# Mutating a minibinder against a bacterial ATPase domain

The target was a bacterial histidine kinase/HSP90-like ATPase domain-containing protein.

Target sequence: MYQLLPALRGESGLDRVVESTVAEFQRTSEIPVRLTIGGSAASVPITVTIGLHNILQRRLSDILNSSTATEVEVDLTIEAGNISLSVSDDGVEDPVNGQMDTERQLAGELGAHIEIVGSHGSGTRMVVGLPIETNGGNLDQTGDN

Starting minibinder: SREELKRELERLAKEFREIVEKYPGEPISESDYYMFDLISREYRIAIETGSDKELEQLIRFLKDYIEYLIEKLEKAARQ

Backbone model:
Amino acid sequence: MYQLLPALRGESGLDRVVESTVAEFQRTSEIPVRLTIGGSAASVPITVTIGLHNILQRRLSDILNSSTATEVEVDLTIEAGNISLSVSDDGVEDPVNGQMDTERQLAGELGAHIEIVGSHGSGTRMVVGLPIETNGGNLDQTGDN
Amino acid sequence: SREELKRELERLAKEFREIVEKYPGEPISESDYYMFDLISREYRIAIETGSDKELEQLIRFLKDYIEYLIEKLEKAARQ
């Protein structure tokens, strides 16, 4: 999918940041990325945008350094009251747990929940979930969980 | 104090600009230029409307990003 030129868009946000970061990763790594973005980034504060970008960038850098992945999926979902960013890859033959300590620290500083799941030979999935304040009433409504 | 947070954020924004302007091109990526443009345009809005806590978070994330850029530059210089 082609990205629009910056001049045509006028403003930038988390969705554009993620698109640009993924596009650069594909170009430099030659690893295809399936990217899905849902929702609107219009209300996402810049601090959240930078924080999520830093987490994404560090995860993609880790994947590139391991050089074992053949495919990556990135999913950004922005809903009322919550942002979810996930990065999955099919490569990681050796879990590099120490390197993901940085992602955990960044997520904690952002106030985000992070979950990292992997099994031997099956790849790794990182999921970052962040509650966001919206201009509405049900800011803490997340169901029973 | 809030004045100290504002000075630190302005210092970091200037450092980011200096890095991007001094080292045009690889390893500075298109996404880095995009983030530079976003930060350059919006950090003043954050100063005007954000809480001290939000400014402290922004400062920390910008420091981390700058460290990442410096690490990329150092790696590229070593080949």

Every structure and outcome here was computed, and none was measured.

## F61Y and Y65F

In binder helix 3, F61 lay against target T47, I50, G51, L106, E109 and L110, and Y65 against target H53. With F61Y and Y65F, the binder was predicted to grip far worse than the starting design, which remained the baseline. The pose shifted, Y61 lost target L106, and F65 kept H53. One ring had gained a hydroxyl and the other had lost one, so their effects could not be separated.

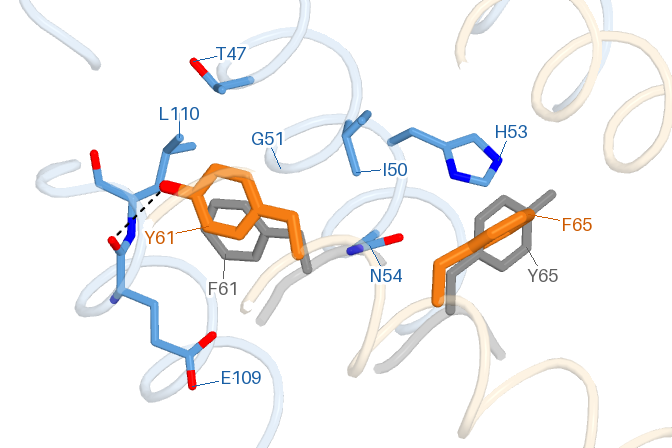
F61Y and Y65F (old side chains gray, new orange) near target I50, H53 and L110 (blue). Each close-up shows one of several predicted models, with close polar atoms joined by dashes; a bond that most other predictions lack is treated as absent in the text.

## S29A and L58E

Binder loop residue S29 rested on target E24, while L58 in helix 3 grazed target T47 and I50. For the S29A and L58E variant, predicted affinity declined sharply. No reliable pose emerged, though a charge beside nonpolar I50 may have been costly.

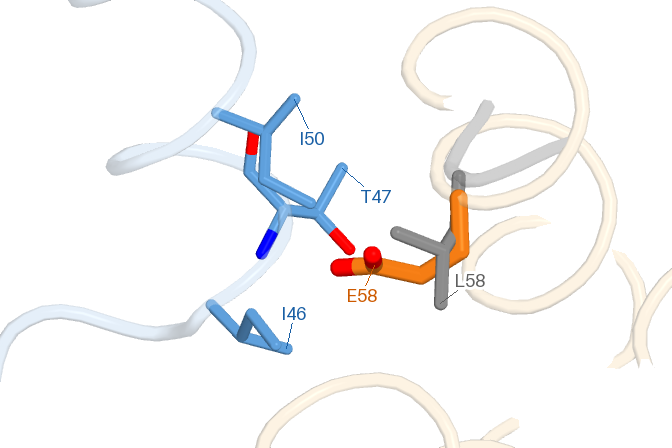
L58E, overlaid on the baseline pose, near target I46, T47 and I50.

## R41K and F61Y

R41K changed a binder helix 2 residue with no lasting target contact, while F61Y revisited the patch around target L106. This variant was predicted to bind about as strongly as the baseline and was not kept. In a shifted pose, Y61 lost L106 but hydrogen-bonded to the target E109 backbone, possibly a partial compensation.

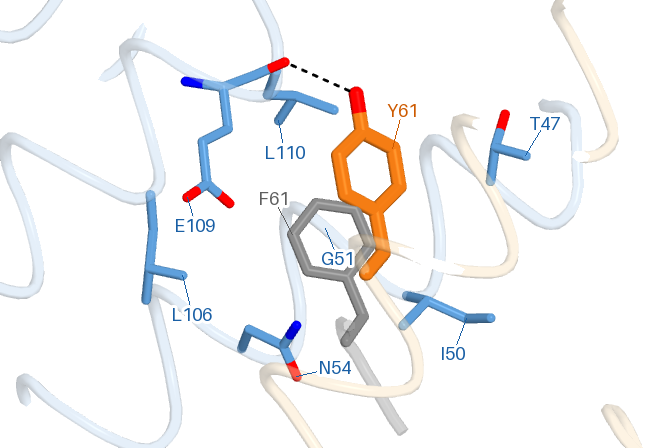
F61Y among target T47, L106, E109 and L110.

## L58S

Binder L58 only brushed target T47 and I50. Applying L58S yielded a looser binder in the prediction. Serine hydrogen-bonded to T47, but binder Q57 lost its bond to the target E109 backbone. The new polar contact apparently could not replace leucine's nonpolar bulk.

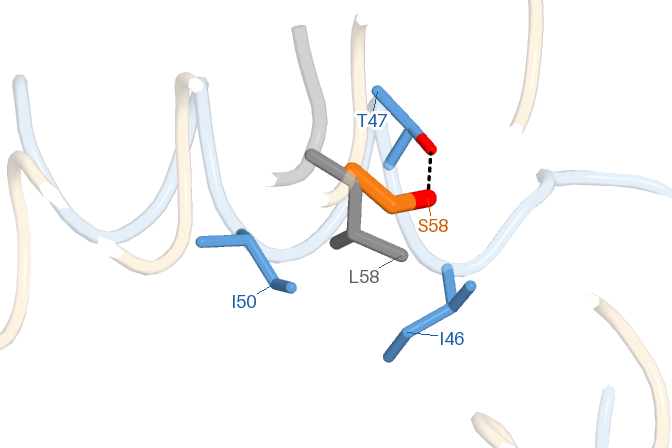
L58S beside target I46, T47 and I50.

## L38D

L38, in binder helix 2, lightly touched target V17, I46 and T49. The predicted effect of L38D was much weaker binding. Aspartate contacted target S12 and I46, and binder Y34 lost V17. Stripping water from a carboxylate in such nonpolar surroundings was probably expensive.

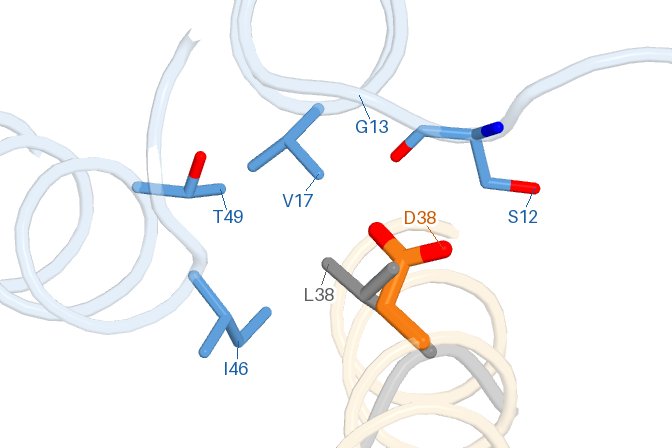
L38D near target S12, V17, I46 and T49.

## F61Y

Alone, F61Y added just a hydroxyl to the binder ring facing target L106 and L110. With it, the modelled binder gripped worse. Y61 bonded to the target E109 backbone but lost L106, and binder Q57 lost its own E109 bond. Tyrosine lost L106 in all three variants, suggesting a poorer fit, though the contacts left unclear why the R41K pairing held level.

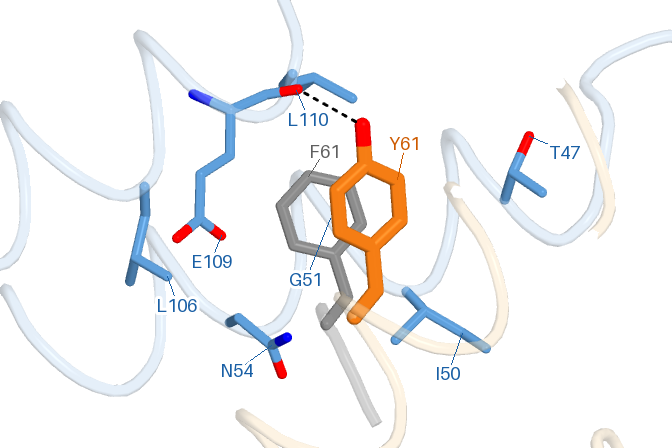
F61Y with target I50, L106, E109 and L110.

## E54D

E54D shortened a binder helix 3 side chain that scarcely reached target T47. Predicted affinity held steady, and the baseline stayed. The pose shifted and D54 made no lasting contact, suggesting that this position contributed little.

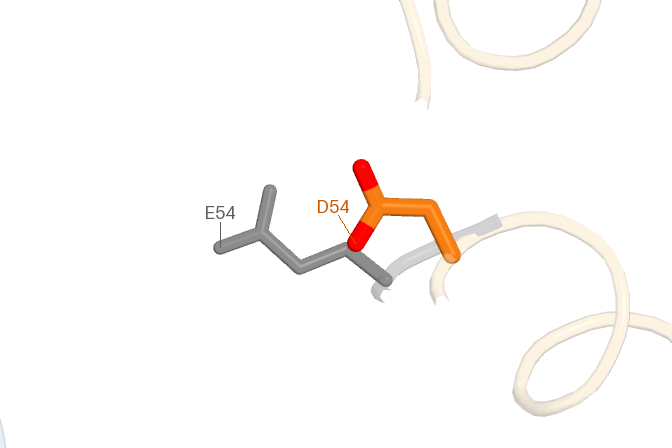
E54D, with no target residue close enough to draw.

## E30R and Y65W

E30, in binder helix 2, skimmed target S20 and E24, while binder Y65 leaned on target H53. The E30R and Y65W variant was predicted to bind less strongly. R30 only grazed E24, W65 kept H53, and binder D32 replaced Y68 in hydrogen-bonding to target Q57. Arginine gained no salt bridge, and the larger ring may have disturbed its neighbors, but neither mutation was tested alone.

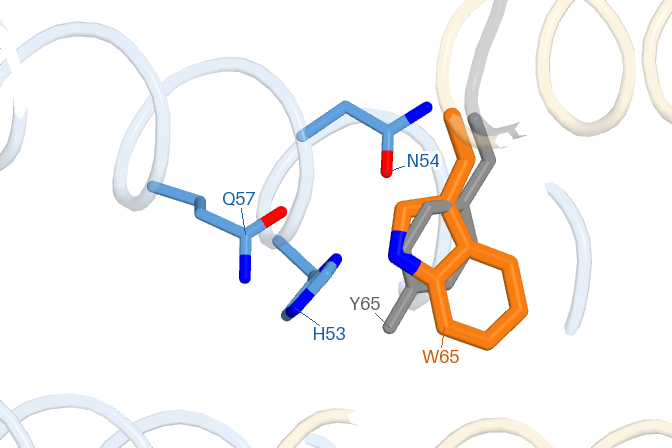
Y65W beside target H53, N54 and Q57.

## S31F and Y68S

Binder S31 (helix 2) sat against target S20, and Y68 (helix 3) touched and hydrogen-bonded to target Q57. Together, S31F and Y68S yielded a far looser predicted binder. Without a dependable pose, crowding by phenylalanine and loss of the tyrosine contacts were both plausible causes.

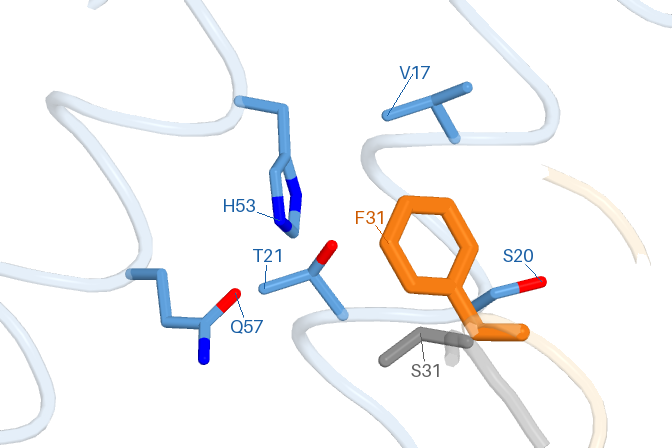
S31F near target S20, T21 and H53.

## Y34E

Y34, in binder helix 2, covered target R16 and V17. Y34E left expected binding neither stronger nor weaker and was not adopted. In a shifted pose, E34 formed a salt bridge with R16 and a hydrogen bond with target S12, while binder R41 paired with target E11. These gains perhaps just offset the lost V17 packing.

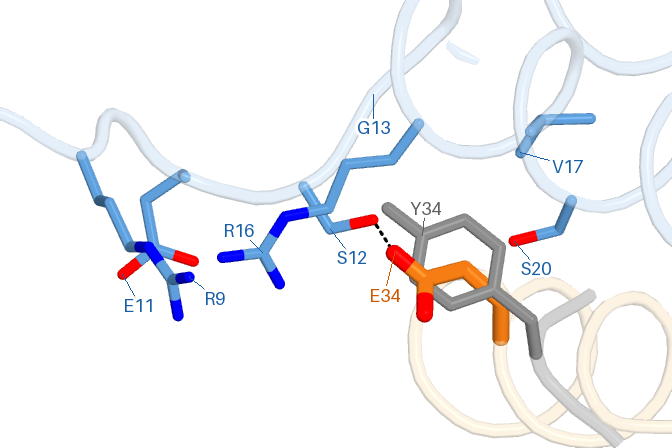
Y34E near target S12, R16 and V17.

## A46E and K75T

Binder A46 (helix 2) had no stable target contact, and K75 (helix 3) barely reached target N65. With A46E and K75T, the binder was predicted to grip worse. E46 grazed target I46, and T75 had no steady partner. Such faint contacts did not explain the decline.

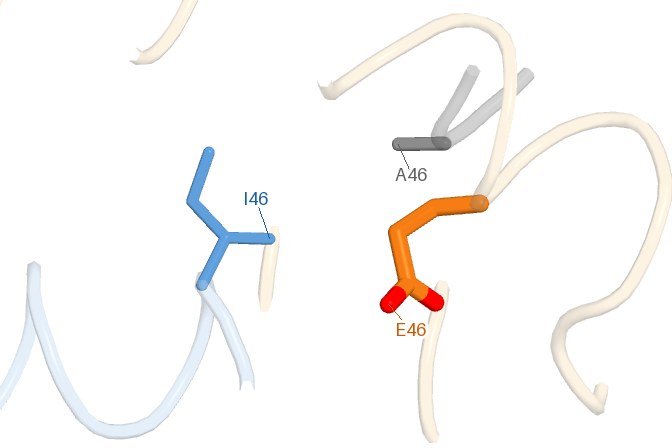
Binder mutation A46E beside target I46.

## E26Q

Binder loop residue E26 formed a salt bridge with target R27 but lay near negatively charged target E24. For E26Q, computed affinity was essentially unchanged, so the baseline stood. Q26 merely brushed E24. Removing the charge probably cancelled an attraction and a repulsion together.

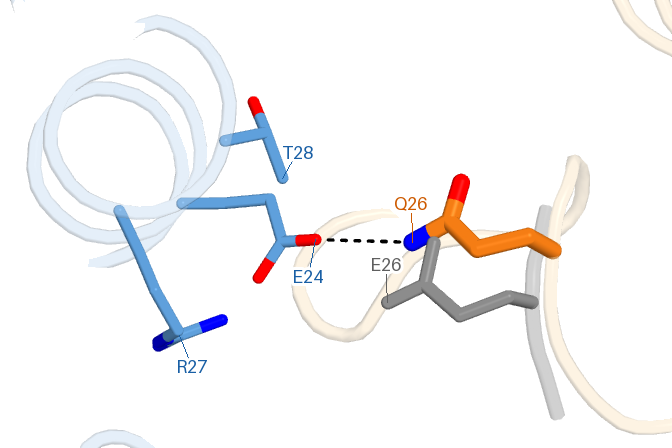
E26Q near target E24, R27 and T28.

## D64M

D64, in binder helix 3, formed a salt bridge with target R58. The D64M variant was predicted to bind more strongly and became the baseline. Methionine settled against target Q105 and L106, and binder S31 gained hydrogen bonds to target S20, T21 and H53, although bonds to target N54 and Q57 were lost. Burying nonpolar surface plausibly paid better than a salt bridge competing with water.

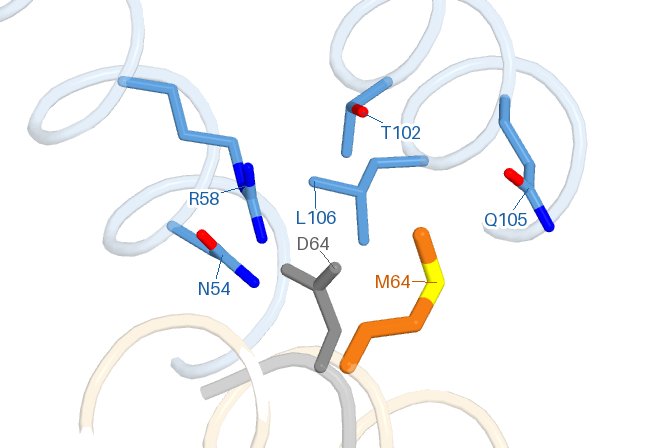
D64M among target R58, Q105 and L106.

## S29E and E42W

Binder S29 now grazed target E24 and Q57, and E42 (helix 2) rested on target I46. The expected effect of S29E with E42W was far weaker binding. E29 paired with target R27 but approached E24, W42 added target A7 and L8, and binder S31 traded its bonds to target T21 and H53 for bonds to E24. Charge repulsion or the rearrangement around S31 may have outweighed the added packing.

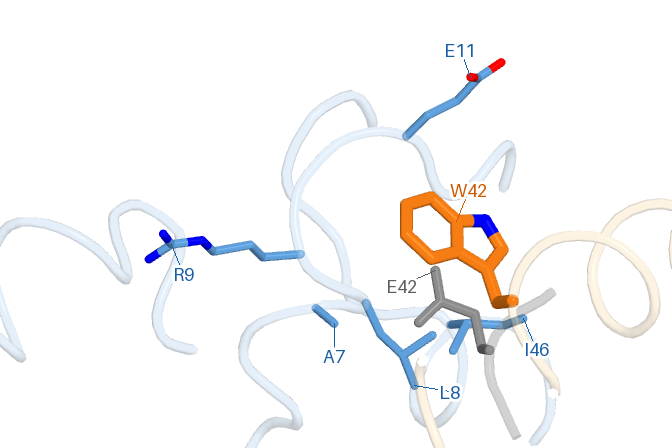
E42W near target A7, L8 and I46.

## Y34M and E71L

Binder Y34 lay on target R16 and V17, and E71 (helix 3) formed a salt bridge with target R58. With Y34M and E71L, the modelled grip was about the same, and neither was kept. M34 retained both contacts and added target S20, while L71 had no steady partner. Either both changes mattered little or they cancelled.

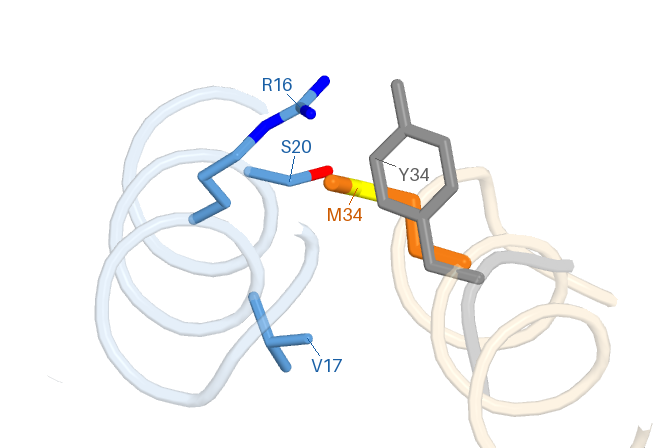
Y34M beside target R16, V17 and S20.

## D37E and F61M

Binder D37 (helix 2) had no lasting contact, whereas F61 occupied the patch around target G51 and L106. For the D37E and F61M variant, predicted affinity improved greatly, making it the baseline. M61 kept target T47, G51, L106, E109 and L110 but released I50, and E37 still lacked a partner. Flexible methionine may have fitted better than a rigid ring, though no variant isolated it.

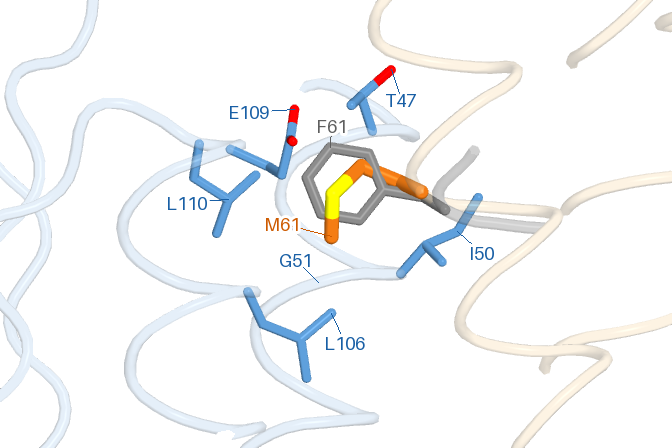
F61M among target T47, G51, L106 and L110.

## L58S on the updated baseline

Binder L58 now sat directly against target T47. L58S again yielded a looser predicted binder. Serine hydrogen-bonded to T47 as before, reinforcing the inference that nonpolar packing was worth more here.

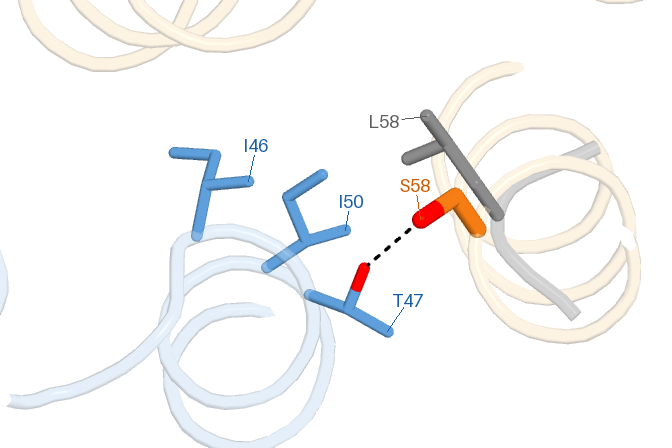
L58S near target I46, T47 and I50.

## E30D and Y65F

Binder E30 made a backbone hydrogen bond with target E24 despite their like charges. Binder Y65 touched target I50, H53 and N54 and hydrogen-bonded to H53. The predicted effect of E30D with Y65F was much weaker binding. D30 only grazed target S20, and F65 retained just the H53 packing. Both variants containing Y65F fared badly, hinting that the hydroxyl mattered, but each carried a second mutation.

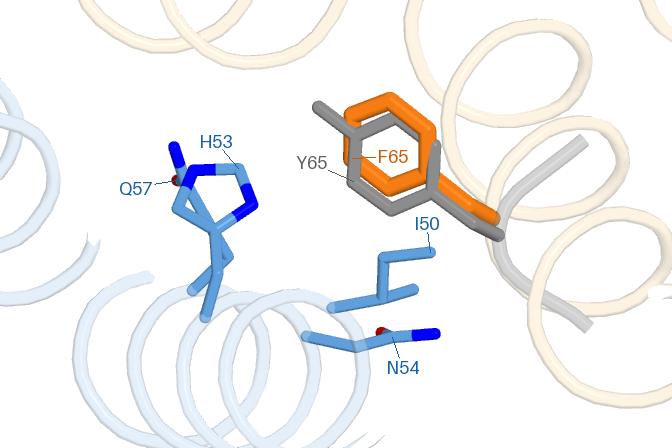
Y65F beside target I50, H53, N54 and Q57.

## What the target wants from a binder

The best design carried D37E, F61M and D64M and was predicted to bind far better than the start.

Final sequence: SREELKRELERLAKEFREIVEKYPGEPISESDYYMFELISREYRIAIETGSDKELEQLIRMLKMYIEYLIEKLEKAARQ

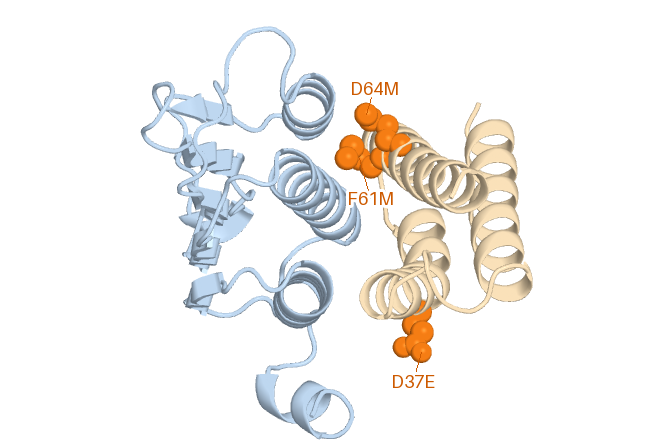
The final complex, with the target pale blue, the binder pale orange, and D37E, F61M and D64M as orange spheres.

The predictions favored flexible nonpolar side chains facing target L106: methionine at binder position 64 and, tested only alongside D37E, at 61. They also favored leucine at binder positions 38 and 58, near where binder M35 and I39 covered target I50. Less certainly, they favored a small hydrogen-bonding residue at binder position 31 and tyrosine at 65, both engaging target H53. Binder positions 26, 34 and 54 tolerated the changes tried.

They disfavored aspartate at binder position 38 and serine at 58, and tyrosine at 61 never helped. On this target's nonpolar patches, a new hydrogen bond generally appeared to be a poor exchange for well-fitted packing.